Student: The target is the cyclin-dependent kinases regulatory subunit: MSHKQIYYSDKYDDDKYEYRHVMLPKDIAKRVPKTHLMSETEWRNLGVQQSQGWVHYMIHQPEPHILLFRRPLPNPK

The starting nanobody, numbered sequentially, is: QVQLQESGGGLVQAGGSLRLSCTYSGQTSSILELGWFRQAPGKERETVATIYRFSGVTQYADAVKGRFTISRDNAKDTVYLEMNSLKPEDTAVYYCASIRIGGSGDRLYNWGQGTQVTVSS

Predicted complex (target, then binder):
């Protein structure tokens, strides 16, 4: 009953990129590839819903159910 | 930027207990892991305990296992260290830290100012 929710963090940034992480419930997390970074099609097929431009840029090995995303800032500071 | 503030340090006799608290603020959405570290005079800073912010999984240095407990309260943006059965060798400045993963995969730390813990024999 509690495992259907994907959690989306608030965004955080540096001078060039904004970042967010997405936490997957247990049943969805089982389908995350361990060996490659997901394309947009792949993470949308898992049910992640976010605007265009987000790149799955790193596997967080200690907690692989947490997906790390970044995209370029529209106005670099 | 994440800012961290420790409290709860002090002087205690061997065998005693203390509870440290650390409040964090700022860009807190970036935090994936929180931890307590310590530095004794003339020694390098060392890990005491860490906790994954969301899963709650903990890790402890061997020297403190069974005596110290790390916990967090995400609603209050606070991490705690309960220290029991304190020994003189636990004397150090204790630092709270937040940890995020940088864009290149490196672990990025933000540090508190530290709180002194002194355990007298």

Tutor: The structures and binding effects we discuss all come from a model, with nothing measured in an assay.

Student: Is predicted binding preserved, improved, or reduced following S30->R + G103->I?

Tutor: Reduced. In the binder, CDR1's S30 rests against target Y12, while CDR3's G103 grazes target Y19, Y57 and R70. The variant has no reliable placement. Either larger side chain might crowd the interface, and the starting design remains the incumbent.

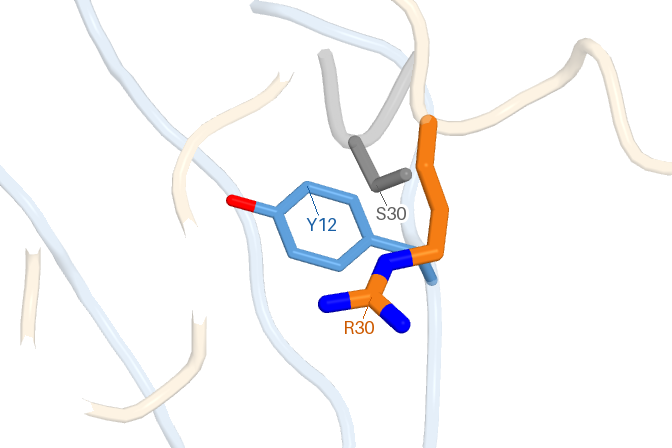
S30->R beside target Y12, with the old side chain gray, the new one orange and target residues blue. Throughout, dashed lines are the polar contacts of just the one model drawn; a bond that most other predictions lack is treated as absent in the text.

Student: I'm tempted to drop Q27->E + S30->L + S104->G. Would that mean missing a better binder?

Tutor: No, drop it; predicted binding declines. CDR1's Q27 and S30 both lie against target Y12, while CDR3's S104 has no consistent partner. The new binding geometry is uncertain, so I cannot separate the added charge, bulk and flexibility.

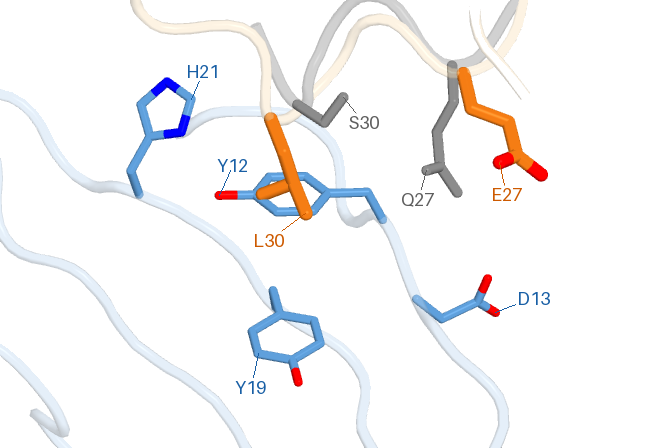
Q27->E + S30->L overlaid on the incumbent's pose, near target Y12, D13, Y19 and H21.

Student: Is binding expected to be enhanced by L32->N?

Tutor: No, diminished. CDR1's L32 nestles against target H21 and H60, and with asparagine no convincing pose emerges. A polar amide probably covers those rings less well than leucine.

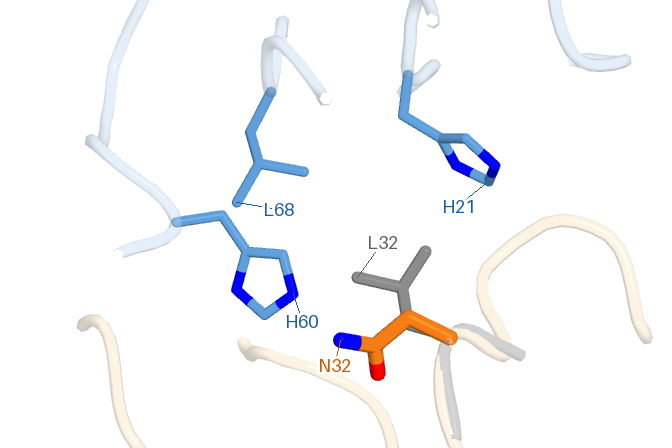
L32->N overlaid on the incumbent's pose, near target H21, H60 and L68.

Student: In what direction, if any, would S30->I + Y52->M + G105->F move predicted binding?

Tutor: It stays about level. I30 keeps target Y12 and adds D10. In CDR2, M52 meets target P62 and E63 as tyrosine does, and CDR3's F105 turns a glancing touch on target M58 into fuller contact. The extra contact brings no clear gain, so the incumbent stays.

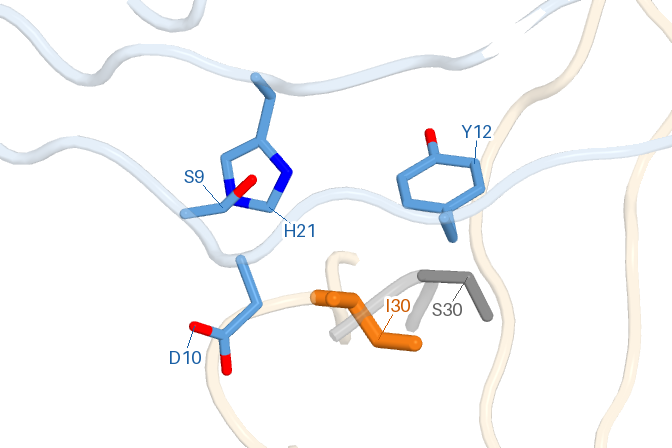
S30->I near target S9, D10, Y12 and H21.

Student: Does L32->A preserve, improve, or reduce modelled binding?

Tutor: It reduces it, leaving no dependable pose. Alanine is nonpolar but probably too short to span target H21 and H60. Taken with the asparagine result, this suggests that binder position 32 needs both size and hydrophobicity.

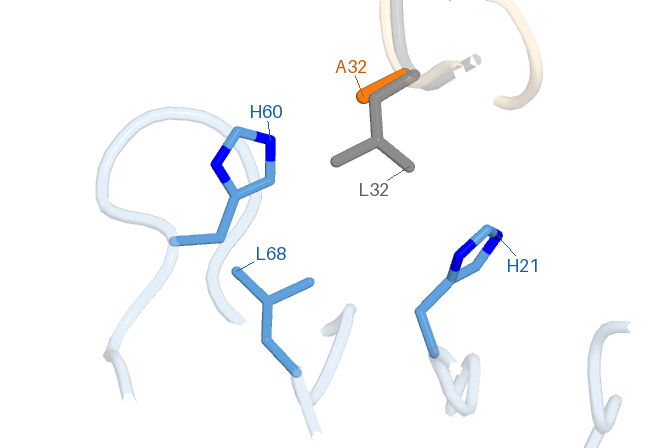
L32->A superimposed on the incumbent's pose, beside target H21, H60 and L68.

Student: Would I miss a better binder by dropping V57->T + G102->Y + G105->D?

Tutor: No, binding is predicted to fall. The binder's V57, in CDR2, has no steady contact. In CDR3, G102 skims target Y57 and M58, and G105 skims M58. Replacing two glycines could strain the loop, but without a trustworthy pose that is conjecture.

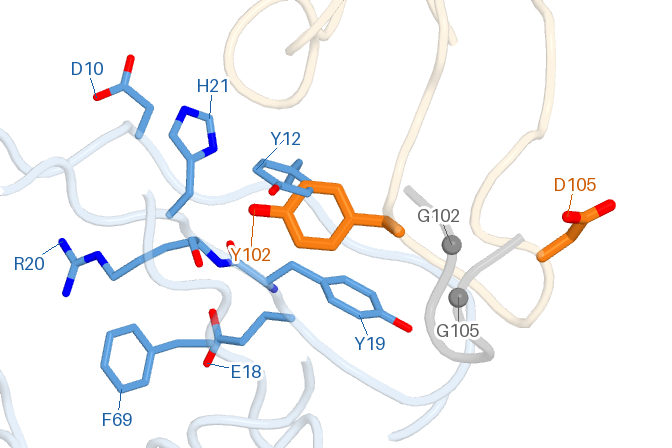
G102->Y + G105->D overlaid on the incumbent's pose, with target residues including Y12, Y19 and H21.

Student: Does Q27->H + S30->N + Y52->S enhance predicted binding?

Tutor: No, it weakens it. These edits alter two contacts with target Y12 and remove the ring lying against target P62 and E63. Serine may be too small where methionine is tolerated, though the variant's placement is unresolved and no edit is isolated.

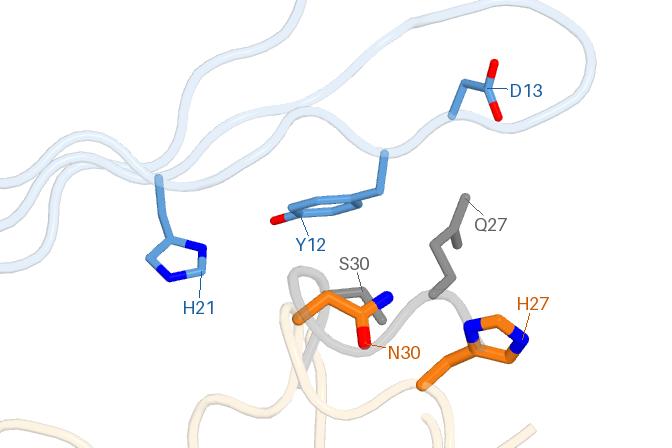
Q27->H + S30->N near target Y12, D13 and H21.

Student: Which way, if any, would S30->F + I101->Q move computed binding?

Tutor: Downward, with no settled pose. CDR3's I101 sits against target M58 and L68, a greasy patch that may suit glutamine poorly. The bulky F30, replacing serine beside target Y12, could also contribute.

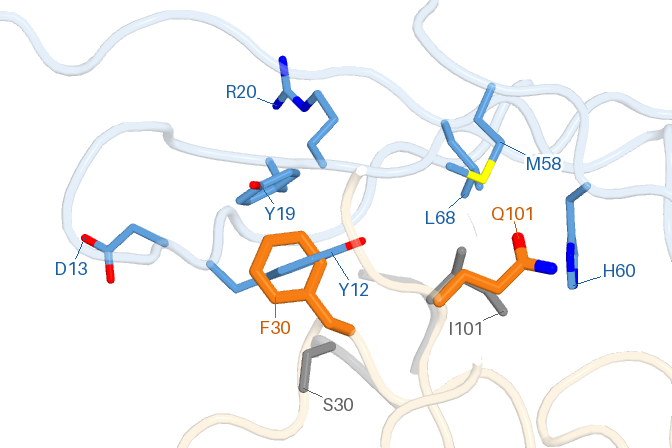
S30->F + I101->Q overlaid on the incumbent's pose, with target residues including Y12, M58 and L68.

Student: Is predicted binding preserved, improved, or reduced after T28->V + R107->Y?

Tutor: Reduced. Neither CDR1's T28 nor CDR3's R107 touches the target consistently, yet the variant cannot be placed with confidence. The contacts don't explain this.

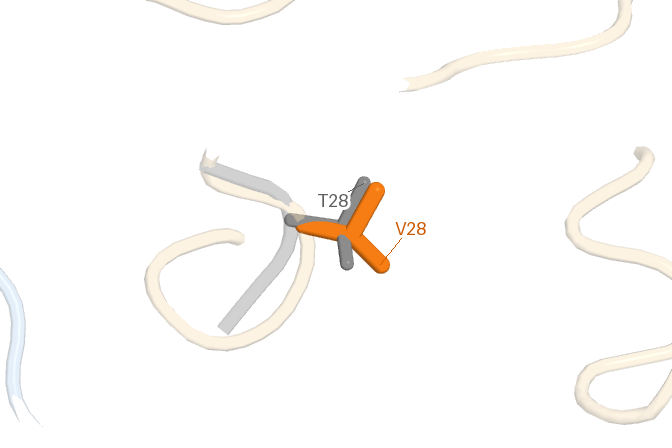
T28->V overlaid on the incumbent's pose, with no target residue close enough to draw.

Student: I'm inclined to drop F54->T. Would I miss a better binder?

Tutor: Yes, keep it; it is predicted to bind better and becomes the incumbent. CDR2's F54 contacts target M23 and I66, whereas threonine meets Y7 and M23. The binder's S29 gains backbone hydrogen bonds to target Y7 and D10, and S30 reaches D10. Lost are L32's contact with target H60, Y52's with P62 and S55's hydrogen bond to E63. The smaller residue may let CDR1 settle closer.

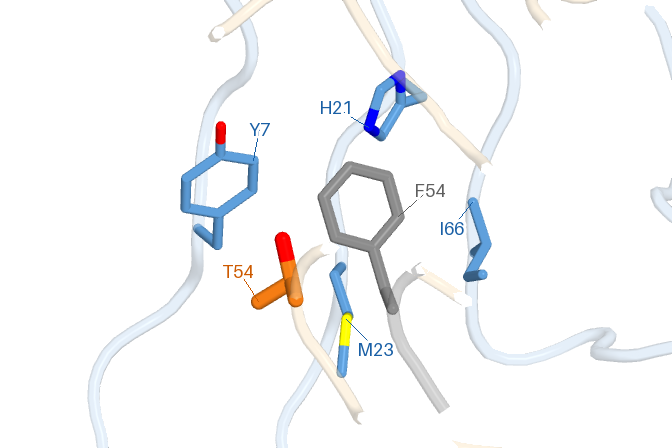
F54->T among target Y7, H21, M23 and I66.

Student: Is modelled binding enhanced by I101->P?

Tutor: No, diminished. Like isoleucine in the incumbent, proline touches target L68 and hydrogen-bonds through its backbone to target Y12. The binder's S29 trades its backbone bonds to Y7 and D10 for side-chain bonds to D10, and Y52 regains target P62. These exchanges don't clearly explain the decline.

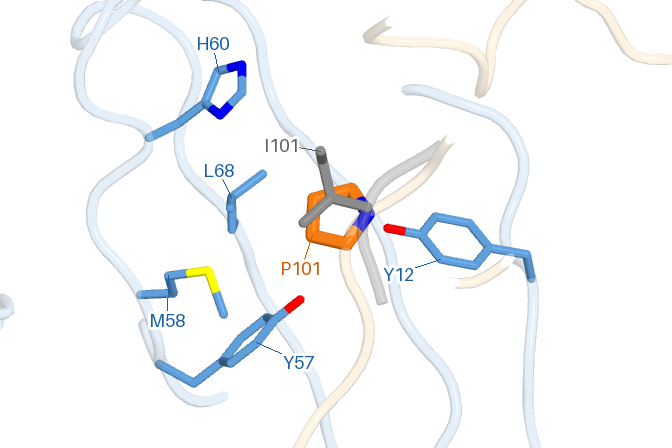
I101->P near target Y12, Y57, M58, H60 and L68.

Student: In what direction, if any, would I101->P + G103->S move predicted binding?

Tutor: Upward, by a large margin, making this the incumbent. Where G103 only brushes the target, S103 hydrogen-bonds to Y19 through both backbone and side chain, and also to R70. The pose shifts, and P101 adds target H21 while keeping Y12 and L68. The binder's Q27 reaches target D10, and S29 gives up its backbone bonds to lie against Y7 and S9.

Since proline alone fares worse, serine makes the difference here, plausibly because its small hydroxyl suits these polar partners. Whether it needs the proline is untested.

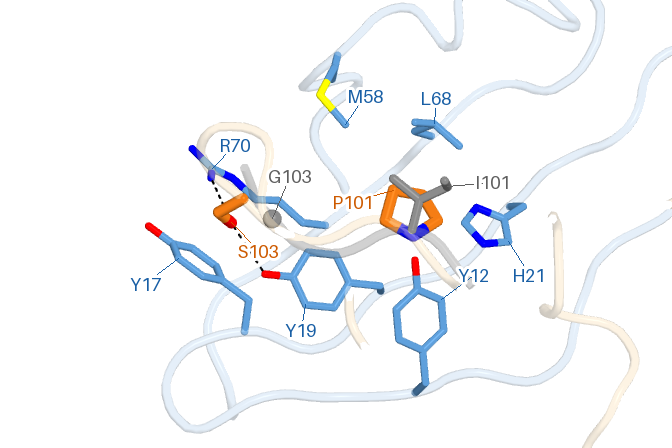
I101->P + G103->S with target residues including Y12, Y19, H21, L68 and R70.

Student: Does S30->T + Y52->W + G102->K preserve, improve, or reduce expected binding?

Tutor: It reduces it. T30 keeps target Y12 and adds D10, but the backbone bond to target H21 passes to the binder's S29. W52 exchanges target E63 for H60, K102 leans on target Y19, and P101 loses H21. The rearrangement around H21 may be costly, though no single edit can be blamed.

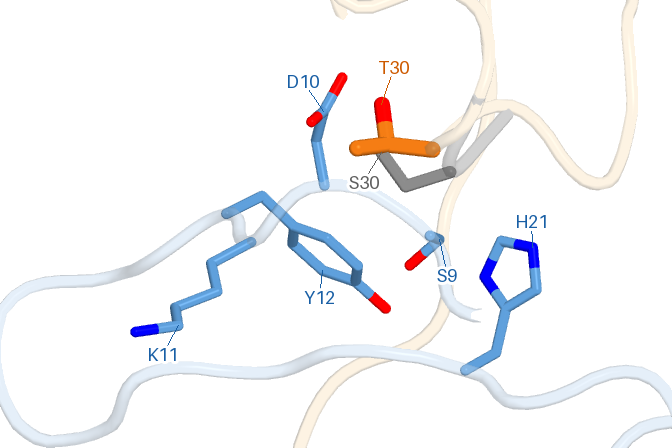
S30->T near target S9, D10, K11, Y12 and H21.

Student: Suppose I drop L108->F. Would I be missing a better binder?

Tutor: No, predicted binding declines. CDR3's L108 touches target Y12, and phenylalanine extends to D14 and Y19 as well. The binder's T54 gains a backbone bond to target E63, but its D106 ends up near target D14. Repulsion between those acids may outweigh the gains.

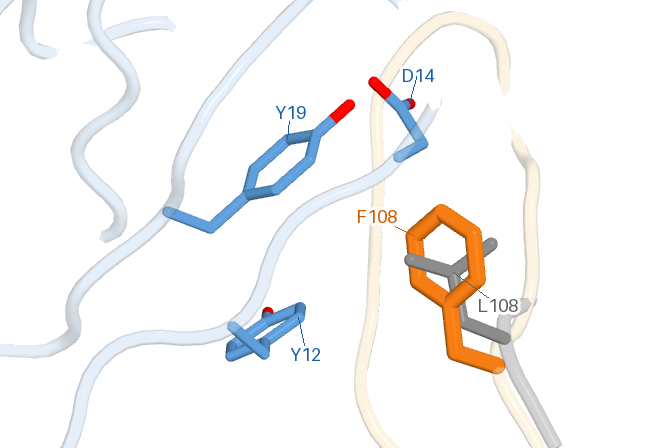
L108->F beside target Y12, D14 and Y19.

Student: Is predicted binding enhanced by T54->F + G102->L + D106->N?

Tutor: Yes, and this becomes the incumbent. T54 now only grazes target E63, H65 and I66, while the restored phenylalanine rests on M23. L102 replaces glycine's faint contacts with hydrophobic packing against target Y12 and Y19. N106, like aspartate, has no steady partner, but it removes a negative charge that could approach target D14. Any of the three may contribute.

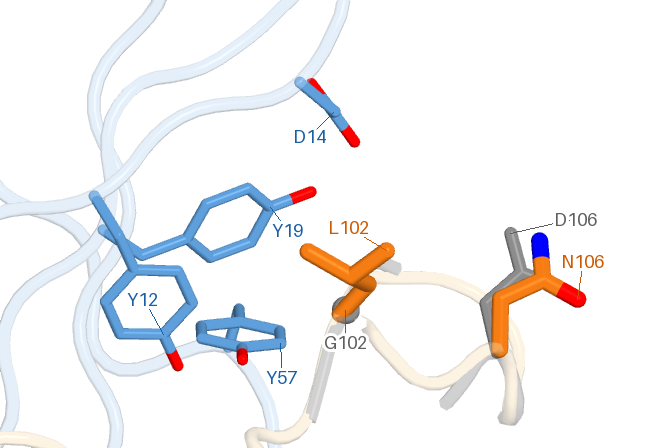
G102->L + D106->N near target Y12, D14, Y19 and Y57.

Student: Which way, if any, would Y52->H + F54->L move modelled binding?

Tutor: Downward. H52 loses tyrosine's contact with target P62 and only skims E63 and I66, while L54 keeps M23 and adds Y7. The binder's S55 loses its backbone bond to E63, and S29 swaps packing against Y7 for a backbone bond. A looser CDR2 grip is a plausible cause.

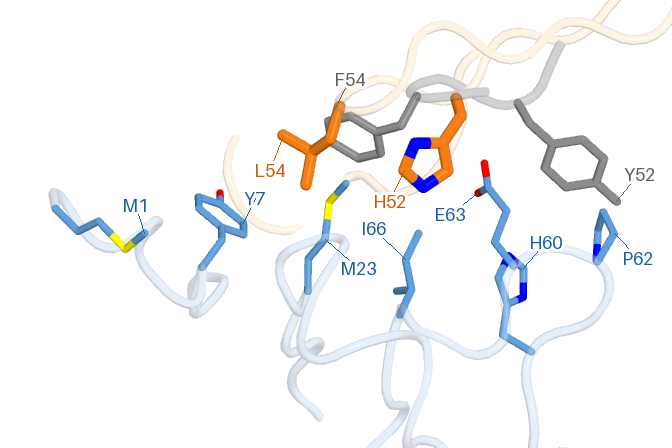
Y52->H + F54->L with target residues including Y7, M23, P62, E63 and I66.

Student: Which design is best overall?

Tutor: The one carrying I101->P + G102->L + G103->S + D106->N, with F54 restored. It is predicted to bind far better than the start, with a confidently modelled interface: QVQLQESGGGLVQAGGSLRLSCTYSGQTSSILELGWFRQAPGKERETVATIYRFSGVTQYADAVKGRFTISRDNAKDTVYLEMNSLKPEDTAVYYCASIRPLSSGNRLYNWGQGTQVTVSS

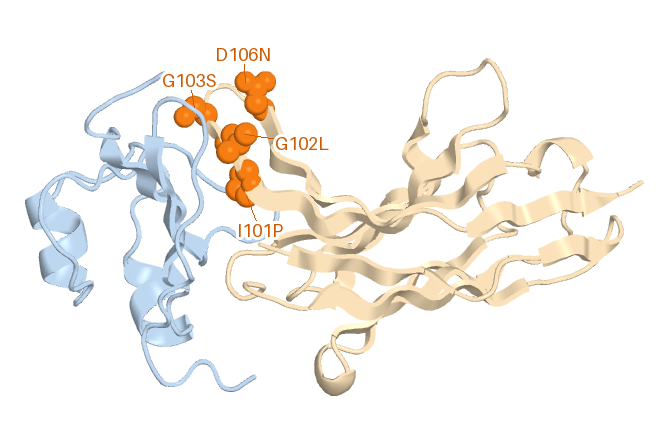
The final complex, with the target pale blue, the binder pale orange and side chains differing from the start as orange spheres.

Student: What does this target want from a binder?

Tutor: The predictions favor a CDR3 with small, polar S103 bonding to target Y19 and R70. Beside it, nonpolar P101 meets target L68 and L102 covers Y12 and Y19, though proline helps only in combination. The binder's R100, L108 and S30 also surround Y12.

In CDR1, they favor leucine at 32 against target H21, H60 and I66, with serines at 29 and 30 bonding to D10 and H21. In CDR2, they favor a sizeable residue at 52 against target P62, and S55 bonding to E63. Position 54, by target M23, seems to depend on context, with threonine favored early and phenylalanine present in the best design.

They argue against shrinking L32 or making it polar, against phenylalanine at 108, and tentatively against an acid near target D14. Extra contact alone does not reliably improve predicted binding.